Substitutions in a minibinder against a pentatricopeptide repeat-containing protein

The target was a pentatricopeptide repeat-containing protein from Pentapetalae, possibly a single domain of it: MKQVVQKARLTPRPVIVMKVMATLRANREIWKAVELIEFLERKGIPVGFESYELVVEGCLECCEYVLTGKVIVAMTERGFIPYIRVRQKVVEGLVNVNEFKLAYSVRESFAELGS

Starting minibinder: GLEEKIDEVEKQIEELLEILEKIGKKMEKLKKELIKDLRKDKDGELNGKIKKQFEELIKLNEKVSPLADELVEKMKEKVDLYNAYKAEIAAENN

This is the structural model for those sequences.
């Protein structure tokens, strides 16, 4: 019985996706990394927790707290739970830039994940 | 065919990753050196060195955005080619 065999090199392998995200993060091109995640999700290519975490850390490193919140929403919609350190940093960053409504909303979404 | 096109795009992705990794490492090293010199500069003694350090970082950084754009575009191309390949295989199995 012959099945459709998809060669590993042809797939957008998770390790390659992760390497691309790490490279964009290291070069401070984090907006492009976020755009790529959105593209991959639209095209049905699964994006793993490690890639989301790399991009969230990059957003925080670049002080892009609003962008961080956007990525975290995408993370939680996929059922991924950001590390506690990340959750604390994003809420603090949003407060520090006077994004109070977003900071509260993000914090409340973490409370719902913990229930 | 689609397999050969995907392989070509993968090679281009790998090349772009190598280039960007080299640039990123070089910039990180230069940034650390520049910050150290900025902190210890007294009465402009390091102004000439600092000017050259800024100029080199600016020049390197100008290369990053277009290379990162190309990397993202090649990743998008690979994904589209892969989805076309999957569709072709699915049609052959009907």
């Amino acid at each position: 019985m012959k099945q459709v065999v998809q060669k590993a090199r042809l797939t957008p392998r998770p390790v390659i996706v992760m390497k691309v995200m790490a490279t964009l993060r290291a070069n401070r091109e984090i907006w492009k990394a976020v755009e790529l995640i959105e593209f991959l999700e639209r095209k049905g290519i699964p994006v793993g927790f490690e890639s989301y975490e790399l991009v969230v850390e990059g957003c925080l490193e670049c002080c892009e707290y609003v962008l961080t919140g956007k990525v975290i929403v995408a993370m939680t919609e996929r059922g991924f739970i950001p590390y506690i350190r990340v959750r604390q940093k994003v809420v603090e960053g949003l407060v520090n830039v006077n994004e109070f409504k977003l900071a509260y909303s993000v914090r409340e979404s973490f409370a719902e994940l913990g229930s | 065919g689609l397999e050969e096109k995907i392989d070509e795009v993968e090679k281009q992705i790998e090349e772009l990753l190598e280039i960007l990794e080299k640039i990123g490492k070089k910039m990180e090293k230069l940034k650390k050196e520049l910050i150290k010199d900025l902190r210890k500069d007294k009465d402009g003694e390091l102004n000439g060195k600092i000017k050259k350090q800024f100029e080199e970082l600016i020049k390197l950084n100008e290369k990053v955005s277009p290379l990162a754009d190309e990397l993202v575009e090649k990743m998008k191309e690979k994904v589209d080619l892969y989805n076309a390949y999957k569709a072709e295989i699915a049609a052959e199995n009907n």

Nothing here was measured, so every structure and binding outcome is a computed prediction.

1. The first variant changed E to K at position 15, a site in binder helix 1 with no steady target contact. It scored about level with the starting design, which remained the reference. K15 found no partner either, so the charge probably mattered little this far from the target.

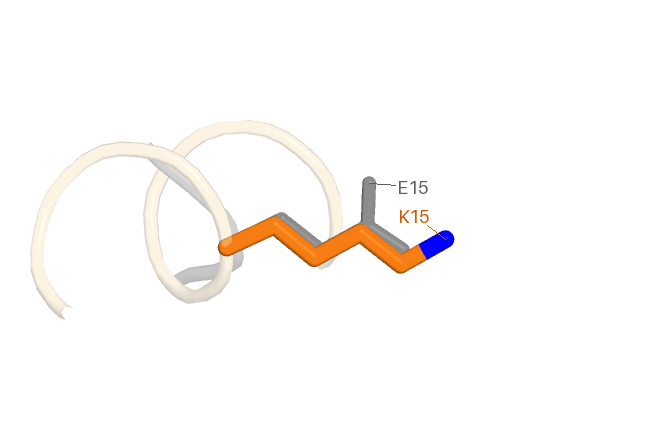
E to K at position 15, with no target residue close enough to draw; close-ups show the old side chain in gray, the new one in orange and target residues in blue. These views use one predicted model apiece and draw its polar contacts as dashes; the text goes by what most predictions agree on, which may be fewer bonds.

2. E to K at position 3 replaced a helix 1 residue that formed a salt bridge with target K7 and packed against target L10. The variant underperformed in silico and was dropped. K3 only grazed target Q6 and L10, and helix 2 lost hydrogen bonds to the backbone of target T11 and K43. A positive charge was probably a poor match beside target K7 and R9.

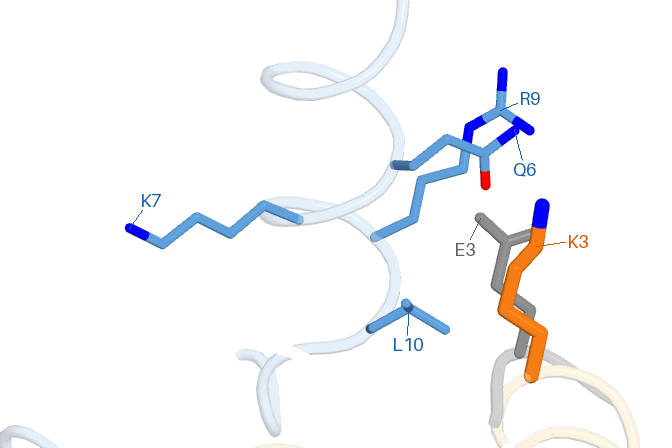
E to K at position 3, with target Q6, K7, R9 and L10.

3. Y to I at position 85, in helix 2, removed a ring that rested on target L10. This was computed to be strongly unfavorable and was not kept. The model could not place the binder reliably, so there were no contacts to explain the loss.

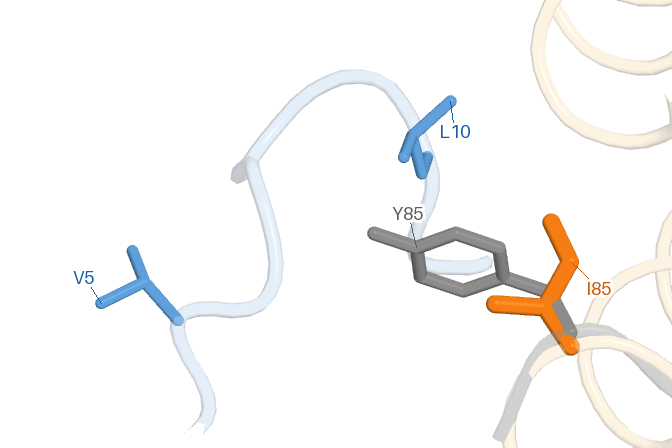
Y to I at position 85, with the variant laid onto the earlier pose beside target V5 and L10.

4. I to V at position 89 shortened a side chain near the end of helix 2 that lay against target V4. The score was essentially unchanged, and the reference stood. V89 had no consistent contact, and binder K78 lost its hydrogen bond to the backbone of target T11. Neither interaction seemed to contribute much.

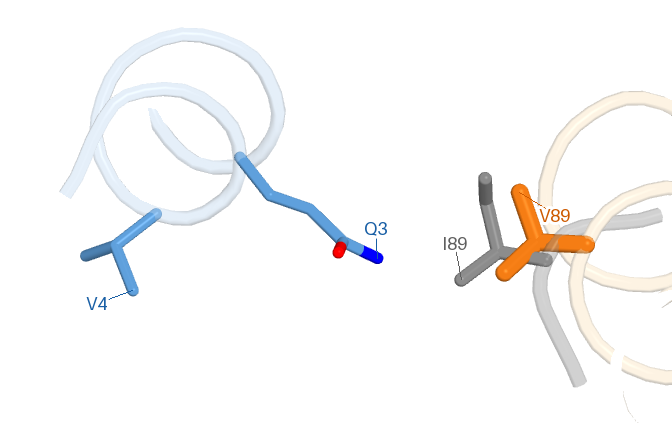
I to V at position 89, with target Q3 and V4.

5. Next came L to N at position 20 in helix 1. The leucine packed against target T23 and had a backbone hydrogen bond to target N27. The variant was superior by the score and became the reference. N20 kept the hydrogen bond but gave up the packing. Binder S65 gained a backbone hydrogen bond to target K32, while binder V64, A68 and D69 each lost some packing. Asparagine may suit this polar edge, but the contacts did not clearly account for the gain.

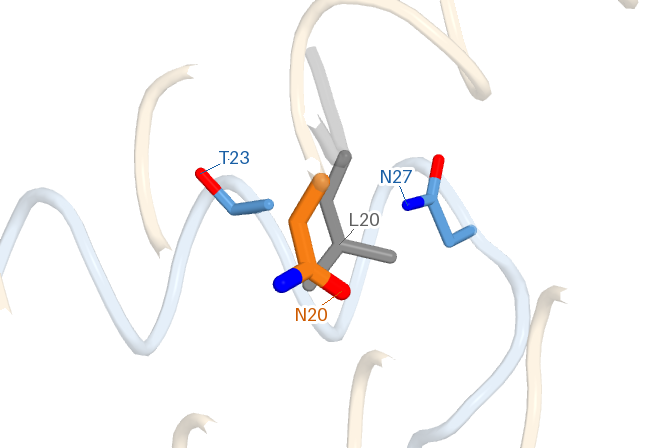
L to N at position 20, with target T23 and N27.

6. I to V at position 89 was tried on the new reference, where the isoleucine only brushed target K2. It made no appreciable difference in silico and was not adopted. V89 again lacked a steady partner, and binder Y82 lost its hydrogen bond to target Q6. This fitted a peripheral role for position 89.

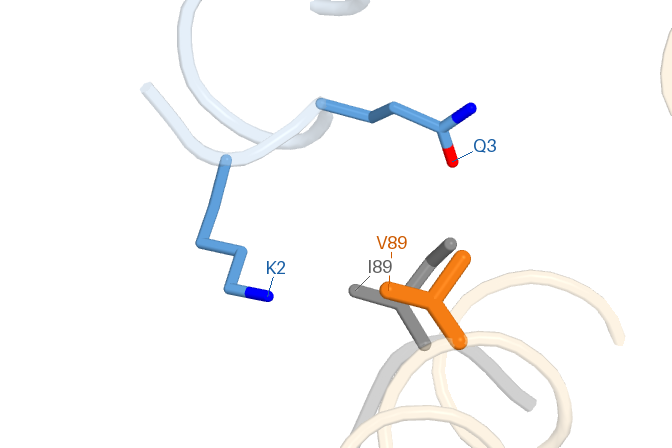
I to V at position 89, with target K2 and Q3.

7. Y to N at position 85 replaced the ring lying on target L10 with a small amide. The variant outperformed the reference in silico and took its place. N85 made only glancing contact with target Q6 and L10, while binder E3 gained packing on target K7 and binder Y82 on target Q6. The ring was evidently dispensable. Given the isoleucine result, a small polar residue may have let its neighbors settle in a way that a branched hydrophobic one did not.

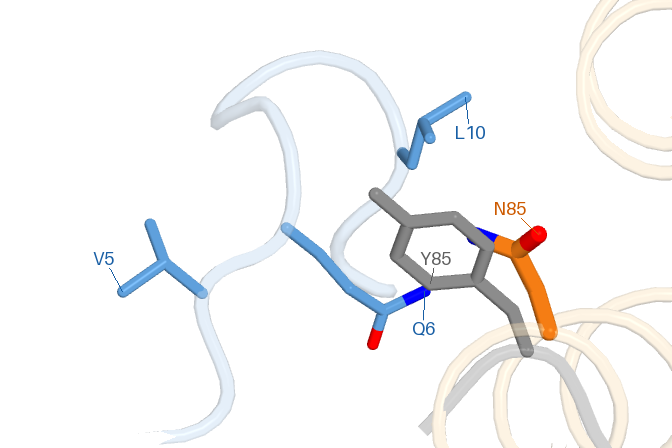
Y to N at position 85, with target V5, Q6 and L10.

8. This variant combined N to Q at position 20 with K to A at position 78 in helix 2. N20 had the backbone hydrogen bond to target N27, and K78 lightly touched the target loop from R9 to P12. The pair was expected to hurt binding and was discarded. Q20 packed against target A26, A78 had no steady contact, and the binder shifted. Binder E10 and I13 gained packing on the target helix spanning I16 to V20, but binder E3 and I6 lost their hold on target K7 and L10. That trade may have been the cost, though neither substitution could be singled out.

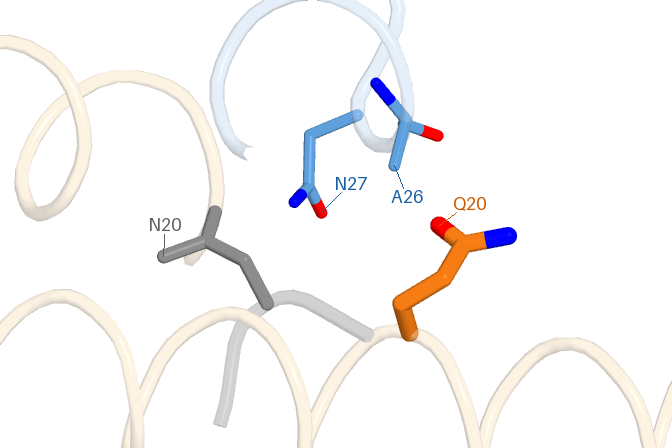
N to Q at position 20, with the old binder laid onto the new pose beside target A26 and N27.

9. D to N at position 7 was paired with L to Q at position 71. D7, in helix 1, formed a salt bridge with target R9, and L71, in helix 2, sat against target V20. The variant was far inferior by the score and was set aside. N7 merely skimmed target R9 and L10, while Q71 still met target V20. Losing a charge pair and putting an amide on a hydrophobic surface were both plausible causes.

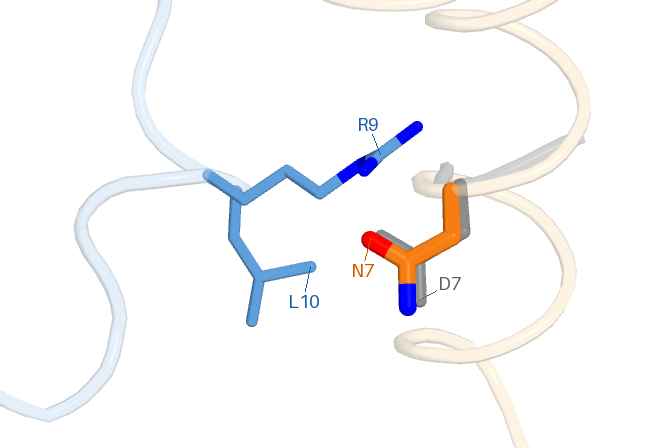
D to N at position 7, with target R9 and L10.

10. Helix 1 received E to D at position 14 and E to M at position 28. E14 had slight contact with target R13, as did E28 with target A26 and R28. Together they were computed to be very unfavorable, so neither was kept. Both new residues lacked steady contacts, and binder V79 lost its packing on target P12. The glutamates may have offered longer-range attraction to the arginines, but such light contacts hardly explained so large a drop.

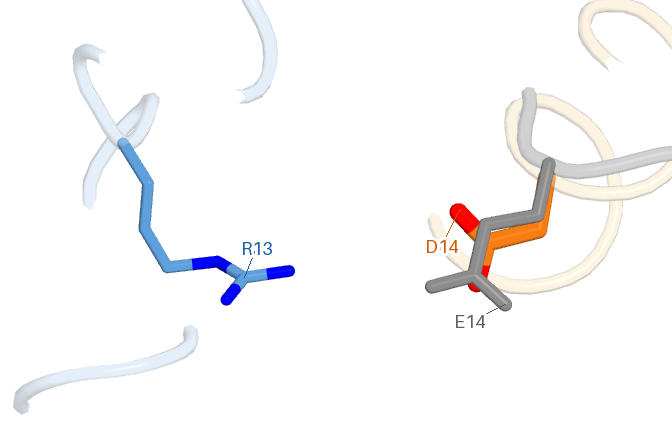
E to D at position 14, with target R13.

11. E to D at position 3 came with N to H at position 85. E3 had a salt bridge to target K7 and packed against target K7 and L10, while N85 grazed target Q6 and L10. The variant underperformed badly in silico, and the reference was retained. D3 hydrogen-bonded to target Q6 instead, and H85 packed against target L10. The shorter acid may have lacked reach, or the ring may have disturbed its neighbors.

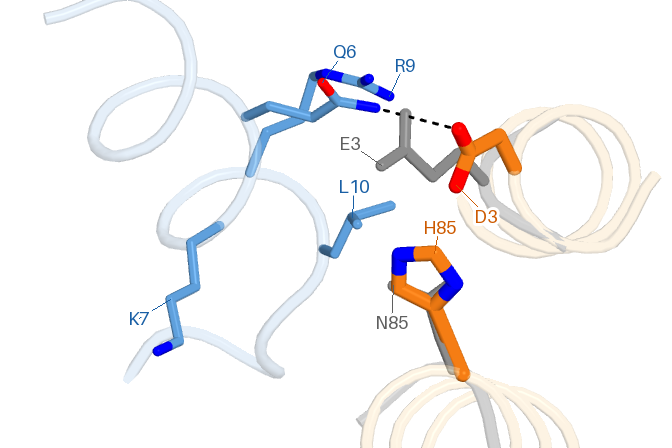
E to D at position 3 and N to H at position 85, with target Q6, K7, R9 and L10.

12. N to Q at position 83 lengthened a helix 2 amide that hydrogen-bonded to the backbone of target K43. This was expected to hurt and was not carried forward. Q83 kept the bond and added packing on that lysine, but binder E3 and E10 lost their salt bridges to target K7 and R13. The extra length perhaps nudged the binder at the expense of helix 1.

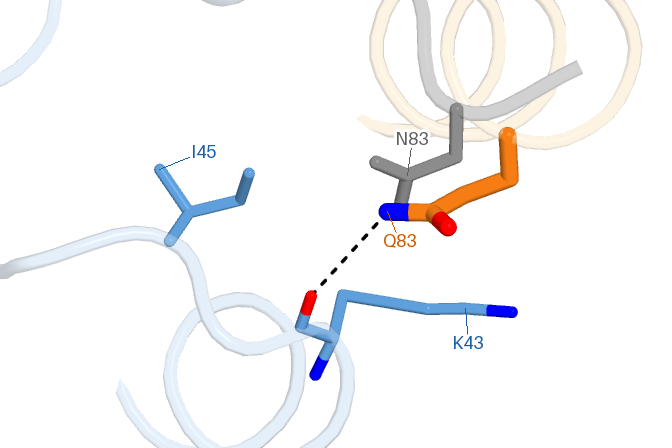
N to Q at position 83, with target K43 and I45.

13. Two helix 2 residues changed, D to A at position 80 and I to L at position 89. D80 formed a salt bridge with target K43, and I89 lay against target V4. The result was much inferior by the score, and both were discarded. Neither new residue held a target contact. Since position 89 had tolerated valine, the lost salt bridge was the likelier cause, although it was not tested alone.

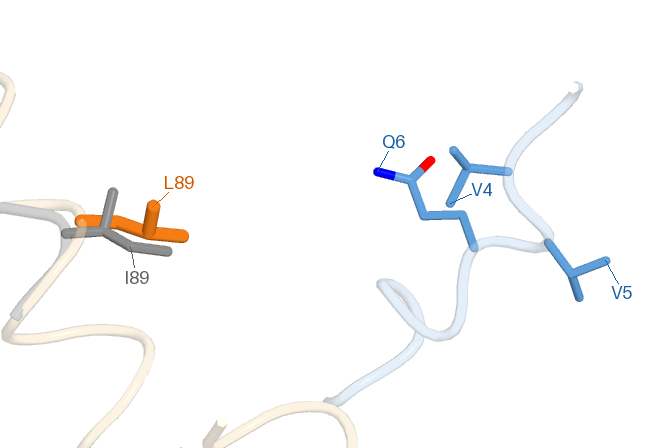
I to L at position 89, with target V4, V5 and Q6.

14. M to Y at position 75 altered a helix 2 residue nestled against target V17, V20 and L36. It was computed to be highly unfavorable, and methionine stayed. Y75 packed against target I16 and V17 but no longer against V20 or L36. A flexible methionine probably followed this hydrophobic surface better than a rigid ring with a hydroxyl group.

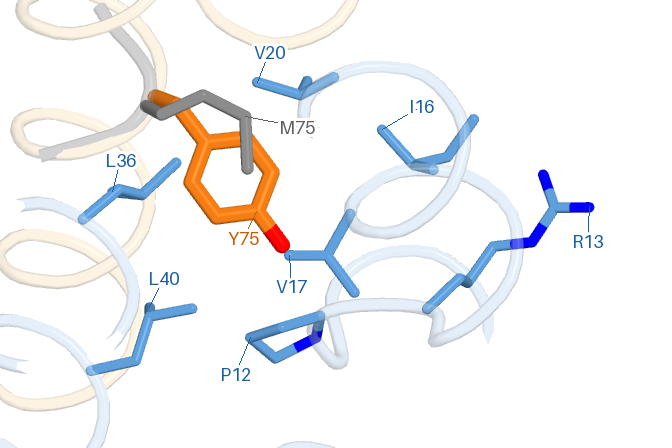
M to Y at position 75, with nearby target residues including I16, V17, V20 and L36.

15. L to K at position 71 replaced the leucine resting on target V20. The variant was expected to hurt binding severely and was dropped. No dependable binding arrangement emerged. Along with the earlier variant containing Q71, this suggested that the site needed a nonpolar side chain, since burying a charge or an amide is costly.

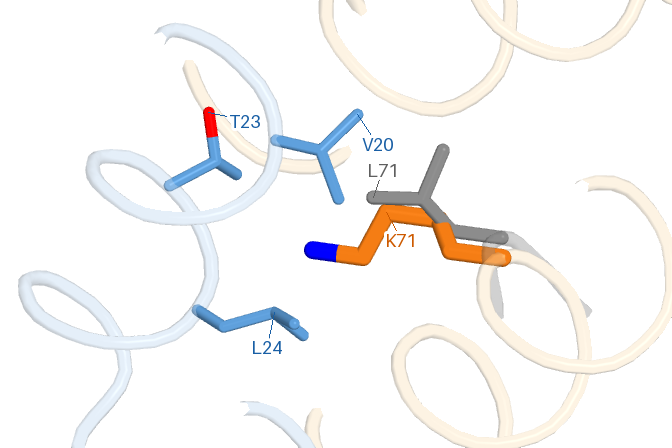
L to K at position 71, with the variant laid onto the earlier pose beside target V20, T23 and L24.

16. K to R at position 78 was combined with N to R at position 83. K78 skimmed the target loop from R9 to P12, and N83 hydrogen-bonded to the backbone of target K43. The variant underperformed in silico and was not adopted. R78 hydrogen-bonded to the backbone of target R9 and T11 and packed against target P12. R83, however, lost its hydrogen bond and put a positive charge near target K43. That repulsion, along with the lost contacts of binder E3, may have outweighed the gains.

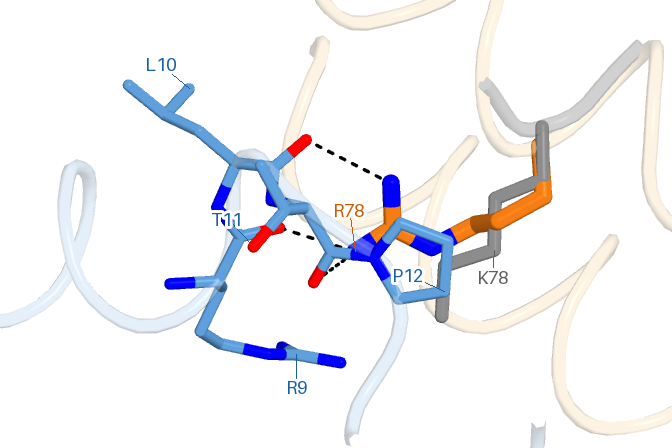
K to R at position 78, with target R9, L10, T11 and P12.

17. K to Y at position 78 came with Y to I at position 82, both in helix 2. K78 had only light contact with the target loop. Y82 hydrogen-bonded to target Q6 and packed against target Q6, L10, T11, P12 and I45. This variant was superior by the score and became the reference. Y78 packed against target P12 and I16 and hydrogen-bonded to the backbone of target R13, while I82 lay along target R9 to P12. Binder I6 gained packing on target R9, and binder E10 on target R13 and I16, although binder E3 let go of target K7 and L10. The two new side chains probably fitted the loop better together, but their separate effects were unknown.

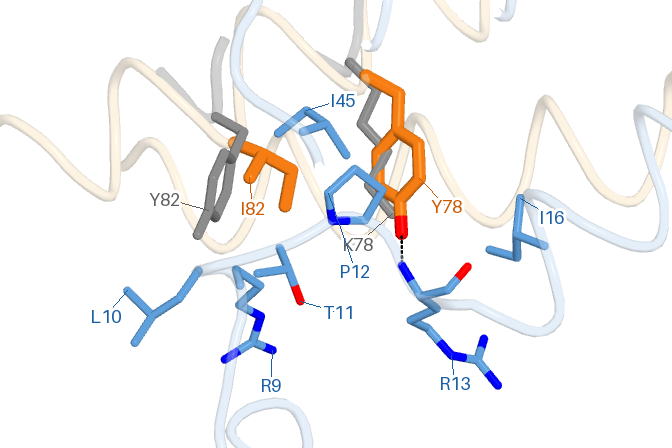
K to Y at position 78 and Y to I at position 82, with target R9 to R13, I16 and I45.

18. V to W at position 79 enlarged a helix 2 residue seated against target F39, K43 and I45. It was computed to be strongly unfavorable, so valine stayed. W79 touched the same residues, and binder E10 gained a salt bridge with target R9. The contacts did not explain the drop, though tryptophan may simply have been too bulky.

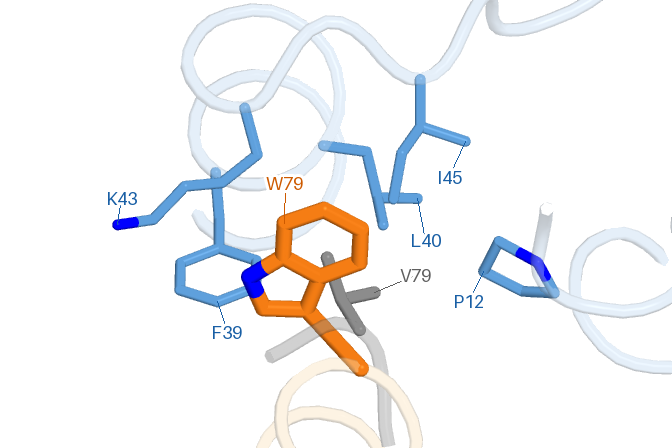
V to W at position 79, with target P12, F39, L40, K43 and I45.

19. A to K at position 68 replaced a small helix 2 residue lying against target E29. The variant fell far below the reference in silico and was discarded. K68 formed a salt bridge with target E29 and packed against target N27 and E29. However, binder N20, E21 and E28 lost their polar contacts with target N27, T23 and R28, respectively. The long side chain probably pushed that part of helix 1 away, costing more than the new charge pair returned.

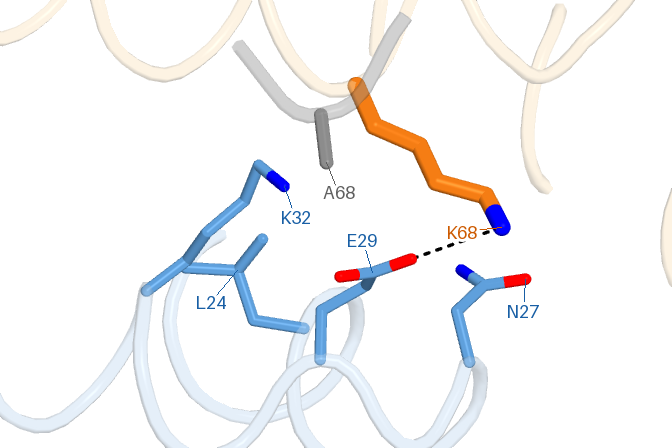
A to K at position 68, with target L24, N27, E29 and K32.

The best design was variant 17, which carried L to N at position 20, K to Y at position 78, Y to I at position 82 and Y to N at position 85. It far outperformed the starting design in silico, and its interface was predicted with confidence.

Final sequence: GLEEKIDEVEKQIEELLEINEKIGKKMEKLKKELIKDLRKDKDGELNGKIKKQFEELIKLNEKVSPLADELVEKMKEYVDLINANKAEIAAENN

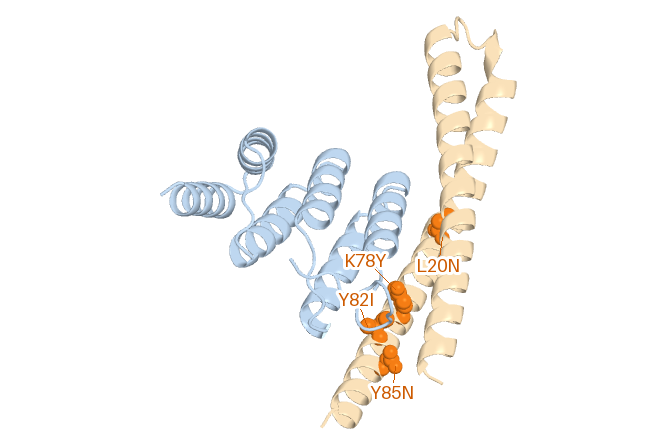
The final complex, with the target in pale blue, the binder in pale orange and the side chains that differ from the start as orange spheres.

For this target, the predictions favored a hydrophobic center of closely fitted side chains. Binder L71 and M75 covered the patch formed by target I16, V17, V20 and L36, with binder L17 on target K19, V20 and T23 and binder V72 on target L24. Small residues were preferred at binder position 79, against target F39, K43 and I45, and at position 68, against target E29. The target loop around P12 was best matched by binder Y78 and I82 together.

Around that center, the favored design set acids against the target's basic residues: binder E3 and D7 with target R9, E10 with target R13, E28 with target R28, D69 with target K32 and D80 with target K43. Of these, only position 3 was varied alone. Asparagine was preferred at binder positions 20, 83 and 85, which in the final model had hydrogen bonds involving the backbone with target N27, K43 and R9, respectively. Binder positions 15 and 89 tolerated lysine and valine, respectively.

The predictions argued against polar or charged residues at binder position 71, added bulk at 68, 75 or 79, isoleucine at 85, and positive charge at 3 and probably 83. They also cautioned against judging a substitution by its own new contacts, since a local gain often came with losses elsewhere in the interface.